Reading a nanobody interface with a bacterial mRNA interferase

A tyrosine stands on a helix near the C-terminus of our target, a bacterial mRNA interferase. Its ring belongs to a site that mixes hydrophobic side chains with arginines and acidic residues.

Target sequence: MTPHRFDIVLVNLDPVIGSEMAKKRPAVVVSASEMNAALDTVVVCPLTTKLHPGWRSRVQITSVGKRAEIAVDQIRAVSKRRIVRRLGKITAKSAAELQRAISEMYGEG

Starting nanobody: QLQLVETGGGLVKPGGSLRLSCVVSGFSISRAIMAWVRQAPGKELEWVSTIFVINGNAYYEDSVRGRFTISTDNAKNTLYLQMSSLKPEDTAVYYCARVVIFFFSSSGGLDPWGQGTQVTVSS

This is the structural model for those sequences.
Amino acid sequence: MTPHRFDIVLVNLDPVIGSEMAKKRPAVVVSASEMNAALDTVVVCPLTTKLHPGWRSRVQITSVGKRAEIAVDQIRAVSKRRIVRRLGKITAKSAAELQRAISEMYGEG
Amino acid sequence: QLQLVETGGGLVKPGGSLRLSCVVSGFSISRAIMAWVRQAPGKELEWVSTIFVINGNAYYEDSVRGRFTISTDNAKNTLYLQMSSLKPEDTAVYYCARVVIFFFSSSGGLDPWGQGTQVTVSS
């Protein structure tokens, strides 16, 4: 599937080694629409419930009454084939905060 | 003027190795997100590898994982792709590119791109 920027998707992030299964984690698509359409990869930031509210690389969100973070520090490239399904989309407010955090870490020089 | 120049392609036997280089001018790769992509004749553009140069984290398409290594030399402003255990299906033109994930960028995705270097894996 071809996700849109700021979609929340369920992804298989890494292969399981030994007897463990690959973990499926929600993640926010941050790559531009041109990349998402042109390549078989997207760039994502995983969601986590291990909160670090003082970290500038973390964007605080609430999902169904639960606190979570978009972990910009765990940004990664993944194949579209690892996308299991679309779960929804982050709010415009969270998208703005996410854009700021990404620009601070990966700002165009 | 932004410019990326790929070199190091050529003809190689299956199982062989090549190292591709991408010399960058006009911007510093040290904070960039850089990628290798490839296109075989008659095929869509395929992602190969991405490196987040600021922290060195690298990611690979499943079919090249364990065979290809992306790296940089920031002092030379140069991106590399070390390819080993090459297979005929790796035959393609290889491009280096900067990944643009800024949400206000007019180019989005990959900007700029190099001219490409041909890799042919054949008996």
């Amino acid at each position: 599937m071809t996700p849109h920027r700021f979609d929340i998707v369920l992804v298989n992030l890494d292969p399981v080694i030994g007897s463990e299964m690959a973990k499926k984690r929600p993640a926010v698509v941050v790559s531009a629409s041109e990349m998402n359409a042109a390549l078989d990869t997207v760039v994502v930031c995983p969601l986590t419930t291990k909160l670090h509210p003082g970290w500038r690389s973390r964007v605080q969100i609430t999902s169904v009454g639960k606190r979570a973070e978009i972990a910009v520090d765990q940004i990664r490239a993944v194949s579209k084939r690892r996308i299991v399904r679309r779960l929804g989309k982050i709010t415009a407010k969270s998208a703005a905060e996410l854009q700021r955090a990404i620009s601070e870490m990966y700002g165009e020089g | 003027q932004l410019q990326l120049v790929e070199t190091g392609g050529g003809l190689v036997k299956p199982g062989g190795s090549l190292r591709l280089s991408c010399v960058v001018s006009g911007f510093s790769i040290s904070r960039a997100i850089m990628a290798w992509v490839r296109q075989a004749p008659g095929k869509e553009l395929e992602w190969v590898s991405t490196i987040f140069v600021i922290n060195g984290n690298a990611y690979y398409e499943d079919s090249v994982r364990g065979r290809f290594t992306i790296s940089t030399d920031n002092a030379k402003n140069t991106l590399y792709l070390q390819m080993s255990s090459l297979k005929p299906e790796d035959t393609a033109v290889y491009y280096c590119a900067r990944v643009v994930i800024f949400f206000f960028s007019s180019s989005g995705g990959l900007d700029p791109w190099g001219q490409g270097t041909q890799v042919t894996v054949s008996s």

Every structure and binding outcome here comes from computation rather than experiment. Each design is built on the best so far, called the working design, and compared with it. Residues are numbered sequentially along each chain, not by an antibody scheme.

1. Q: Suppose Tyr59Leu/Phe103Tyr/Gly109Tyr enters the starting nanobody. What happens to binding? A: It is predicted to weaken. CDR2 loses a ring, while CDR3 gains a hydroxyl and a ring. Neither version can be placed reliably on the target, so contacts offer no explanation.

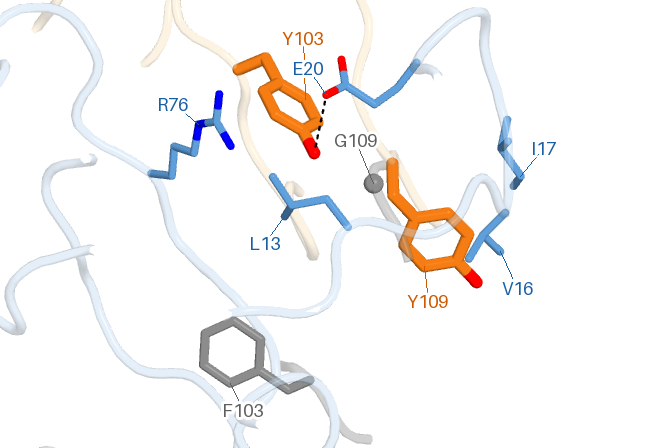
Phe103Tyr/Gly109Tyr is overlaid near target Val16, Ile17 and Arg76, with old side chains gray, new ones orange and target residues blue. These views use one predicted model apiece and draw its polar contacts as dashes; the text follows the consensus of the predictions, so the two can differ.

2. Q: Will Phe52Tyr/Phe103Leu let the binder engage the target more strongly? A: No, predicted binding falls. The substitutions add a hydroxyl in CDR2 and remove a ring in CDR3, but the binding geometry remains too uncertain to interpret.

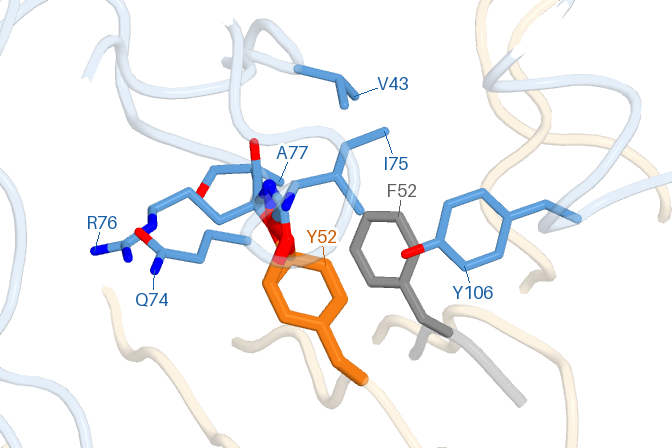
Phe52Tyr appears with target Val43, Ile75, Arg76 and Tyr106.

3. Q: How does Ile101Leu/Phe102Glu stack up against the start? A: Far ahead in predicted binding, and it becomes the working design. A well-defined complex emerges. In CDR3, Leu101 nestles against target Val30, Ser31, Val43 and Ile102, and its backbone hydrogen-bonds to target Arg5. Binder Glu102 hydrogen-bonds to target Ser103. Leucine branches farther from the backbone than isoleucine and may fit this largely hydrophobic patch better, though either substitution could be responsible.

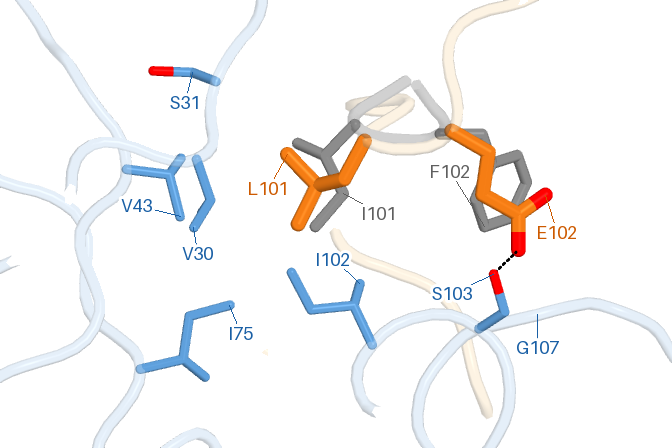
Ile101Leu/Phe102Glu appears with target Val30, Val43, Ile102 and Ser103.

4. Q: Suppose we introduce Ile33Leu/Phe52Tyr/Leu110Trp. What follows? A: Predicted binding weakens sharply. Beforehand, binder Ile33 and Phe52 both meet target Tyr106, Phe52 also meets target Val43, Ile75 and Arg76, and binder Leu110 rests on target Leu39. Afterward, no dependable arrangement remains. Altered branching, an extra hydroxyl or a bulky indole could each upset this packing.

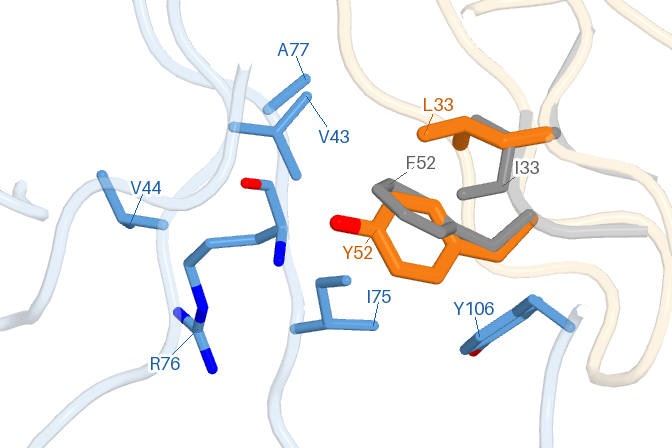
Ile33Leu and Phe52Tyr are overlaid near target Val43, Ile75 and Tyr106.

5. Q: Will Glu102Arg/Phe103Lys strengthen the binder's hold? A: Yes, in the prediction, and both substitutions carry forward. Binder position 102 trades its hydrogen bond to target Ser103 for a salt bridge with target Glu108, suggesting that positive charge suits this acidic neighbor. Binder Lys103, like the phenylalanine before it, only grazes target Arg5, and its share of the gain is unknown.

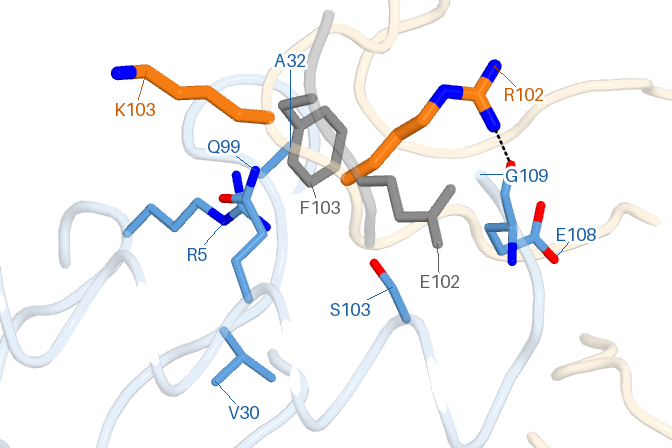
Glu102Arg/Phe103Lys appears with target Arg5, Ser103 and Glu108.

6. Q: How does Ser106Gly/Ser107Arg/Gly108Asn compare with the working design? A: It is ahead in computed binding and takes its place. Binder positions 106 and 107 make no lasting contact before or after. Position 108 exchanges a backbone hydrogen bond with target Met35 for packing against target Ala38. Framework Trp47 loses contacts with target Asp40 and Val78, but framework Glu46 also stops sitting close to Asp40. Relief of that charge repulsion may contribute.

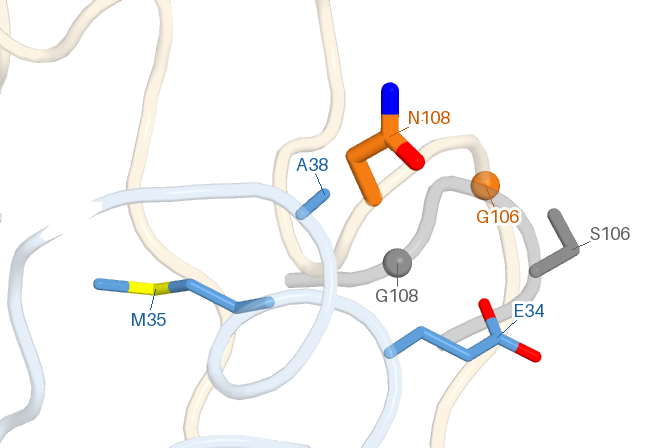
Ser106Gly and Gly108Asn appear with target Glu34, Met35 and Ala38.

7. Q: Suppose the binder takes Phe52Ser/Gly109Thr. What happens? A: Binding is expected to drop steeply, and the binder's placement becomes uncertain. Its Phe52 spans target Val43, Ile75, Arg76, Ala77 and Tyr106, a surface that serine is probably too small and polar to cover. Threonine might also crowd target Ala32, Glu34 and Met35, which binder Gly109 just brushes.

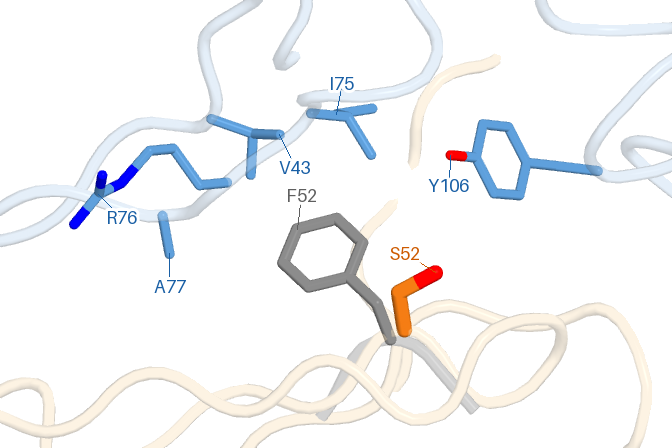
Phe52Ser appears with target Val43, Ile75, Arg76, Ala77 and Tyr106.

8. Q: Will Ser28Met/Phe52Trp/Gly106Pro tighten binding? A: No, it is predicted to be much weaker, with no trustworthy geometry. Of the replaced binder residues, only Phe52 consistently touches the target. Tryptophan may be too large for its place, although proline could also distort CDR3.

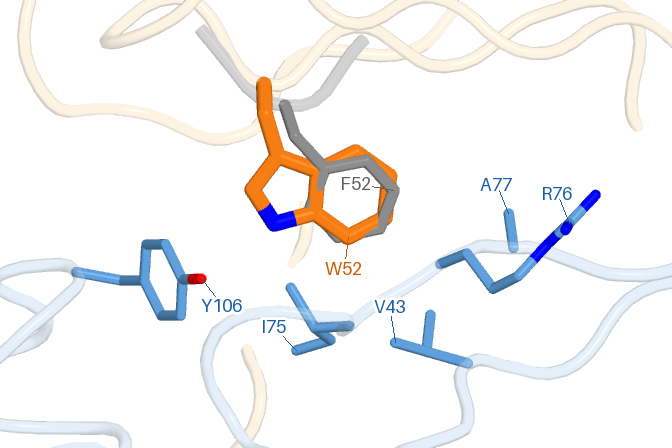
Phe52Trp appears with target Val43, Ile75, Arg76, Ala77 and Tyr106.

9. Q: Where does Ala32Ser/Asn108Phe stand against the working design? A: Far behind in modelled binding, with the complex no longer well defined. Binder Ala32 has no regular partner to lose, whereas Asn108 lies against target Ala38. A phenyl ring may fit poorly beside that helix, but its effect is not isolated.

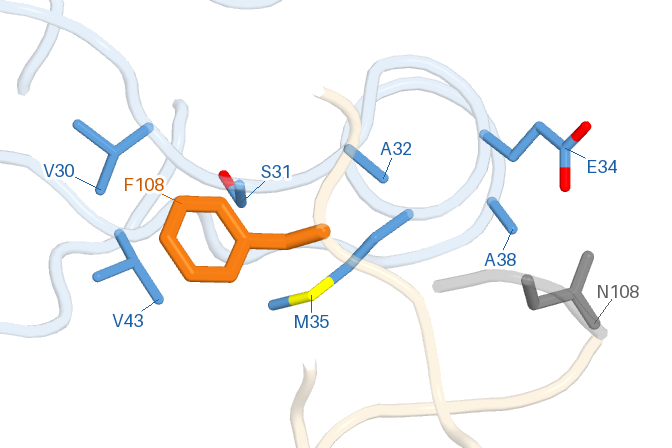
Asn108Phe is overlaid near target Glu34, Met35 and Ala38.

10. Q: Suppose Val100His/Asn108Gly goes into CDR3. How does binding respond? A: It is predicted to weaken. Binder position 100 shifts its faint contact from target Ala32 to Glu108. Binder Gly108 only skims target Met35, Ala38 and Leu39, and Phe52 loses target Ala77. Framework Trp47 gains contacts with target Asp40, Val78 and Ser79, apparently too little to compensate.

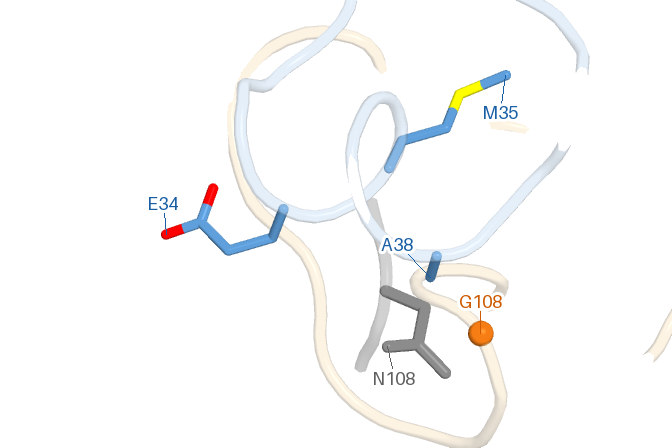
Asn108Gly appears with target Glu34, Met35 and Ala38.

11. Q: Will Thr50Val/Arg102Tyr engage the target more strongly? A: No, far less strongly in the prediction. In CDR2, Val50 loses threonine's contact with target Ala77. Binder Arg102, which now packs against target Glu108, gives way to a tyrosine that meets target Gln99 and hydrogen-bonds through its backbone to target Arg5. Binder Phe52 also leaves target Tyr106, and binder Tyr59 moves from target Arg76 to Thr41, suggesting a broad, unfavorable shift.

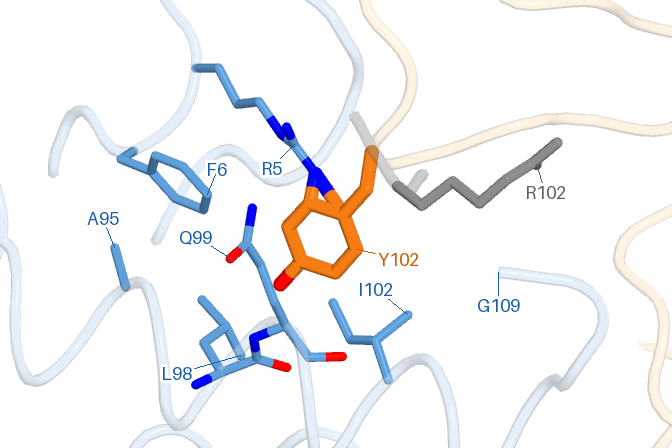
Arg102Tyr appears with target Arg5, Gln99 and Ile102.

12. Q: How does Ala32Leu/Val99Met measure up? A: It trails in predicted binding. Binder Met99 packs against target Met35, which valine scarcely reaches, while Leu32 finds no stable partner. Although Trp47 gains contacts, binder Arg31, Ile33 and Val37 lose theirs with target Met105, Tyr106 and Leu39, respectively. The local gain seems to come at a wider cost.

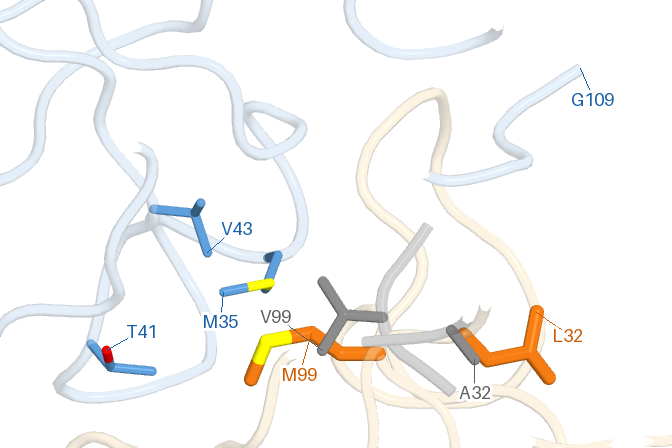
Ala32Leu/Val99Met appears with target Met35, Thr41 and Val43.

13. Q: Suppose we make Arg31Tyr/Val100Leu/Gly109Val. What becomes of binding? A: It is predicted to fall greatly. In CDR1, Arg31 hydrogen-bonds to the backbone of target Glu104 and Met105, whereas tyrosine merely grazes target Tyr106. Binder positions 100 and 109 remain marginal contacts, and Asn108 loses target Ala38. The missing hydrogen bonds plausibly account for part of the decline.

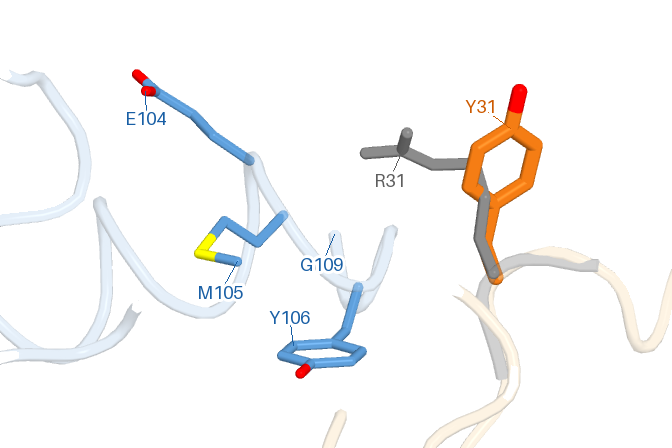
Arg31Tyr appears with target Glu104, Met105 and Tyr106.

14. Q: Will Ala32Tyr/Asn108Gly give a firmer hold? A: No, predicted binding is about level, so the working design stays. Binder Tyr32 hydrogen-bonds to the backbone of target Gly107, binder Ser105 hydrogen-bonds to target Glu34, and binder Val99 settles against target Met35. These gains may offset the looser contact of binder Gly108 with target Ala38.

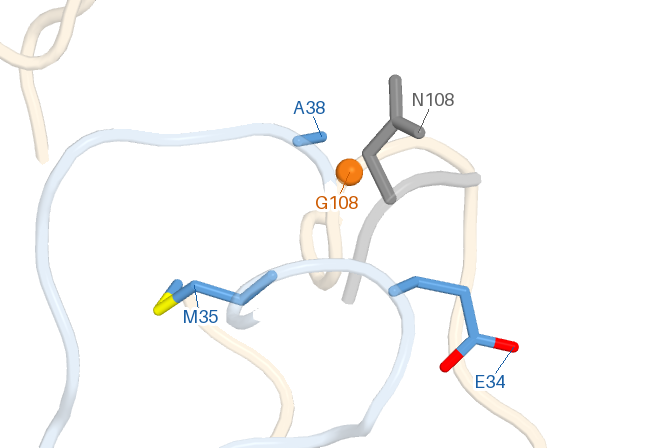
Asn108Gly is shown beside target Glu34, Met35 and Ala38.

15. Q: How does Arg98Glu/Phe104Ile fare against the working design? A: It falls behind in computed binding. Binder position 98 loses a glancing contact with target Glu108, while position 104 still just brushes target Ala32 and Glu34. Such slight contacts explain little, though negative charge near that glutamate at target position 108 may be unfavorable.

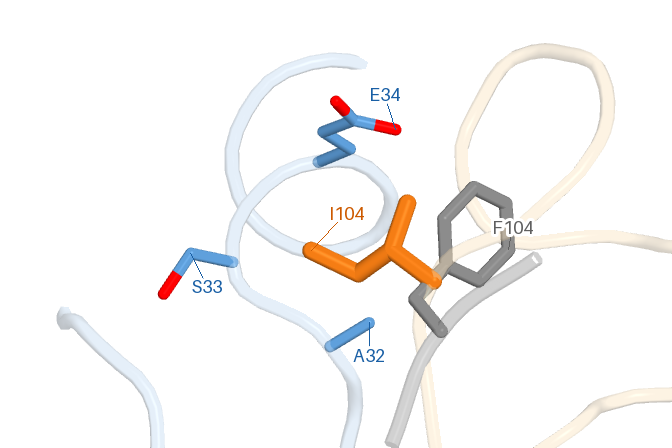
Phe104Ile appears with target Ala32, Ser33 and Glu34.

16. Q: Suppose Arg31Trp/Ala32Leu/Asn108His is introduced. What happens? A: Binding is expected to weaken. Binder His108 preserves packing against target Ala38, and Leu32 remains unengaged. Binder Trp31, however, replaces arginine's hydrogen bonds with a faint touch on target Tyr106, and binder Phe52 loses target Ala77. Either loss could contribute.

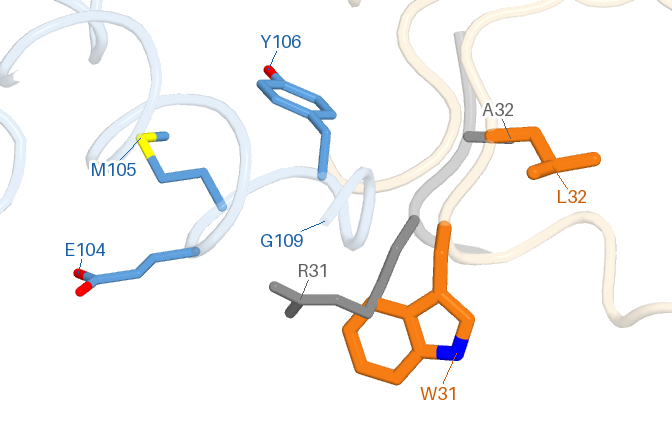
Arg31Trp and Ala32Leu appear with target Glu104, Met105 and Tyr106.

Design 6 is the best overall, with a confidently modelled interface and predicted binding far ahead of the start. It carries Ile101Leu/Phe102Arg/Phe103Lys/Ser106Gly/Ser107Arg/Gly108Asn.

Final sequence: QLQLVETGGGLVKPGGSLRLSCVVSGFSISRAIMAWVRQAPGKELEWVSTIFVINGNAYYEDSVRGRFTISTDNAKNTLYLQMSSLKPEDTAVYYCARVVLRKFSGRNGLDPWGQGTQVTVSS

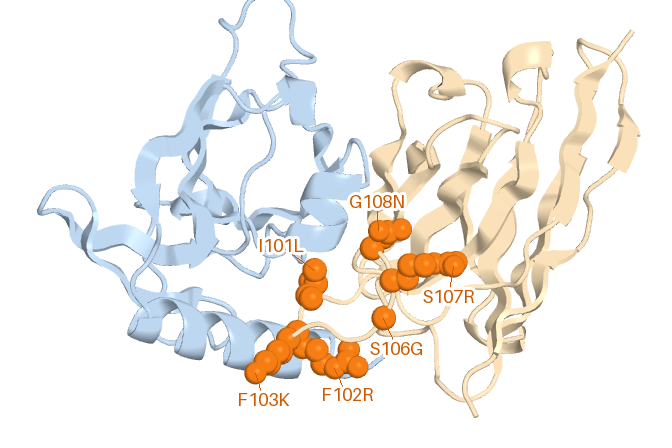
The final complex shows the target in pale blue, the binder in pale orange and side chains that differ from the start as orange spheres.

What does this target want from a binder? The predictions favor a hydrophobic center, with binder Leu101 against target Val30, Val43 and Ile102, and binder Phe52 spanning target Val43, Ile75 to Ala77, and Tyr106. Binder Ile33 and Ile54 also meet that tyrosine, Thr50 and Tyr59 cover target Ala77, and framework Val37 and Leu45 meet target Leu39.

Around this center they favor polar binder residues: Arg31 donating hydrogen bonds to the target backbone, Arg102 beside target Glu108, and a modestly sized Asn108 against target Ala38.

They disfavor designs that replace binder Phe52, put aromatic rings in place of Arg31, Arg102 or Asn108, or make position 98 acidic. Because every design combines substitutions, these preferences for individual positions remain inferences.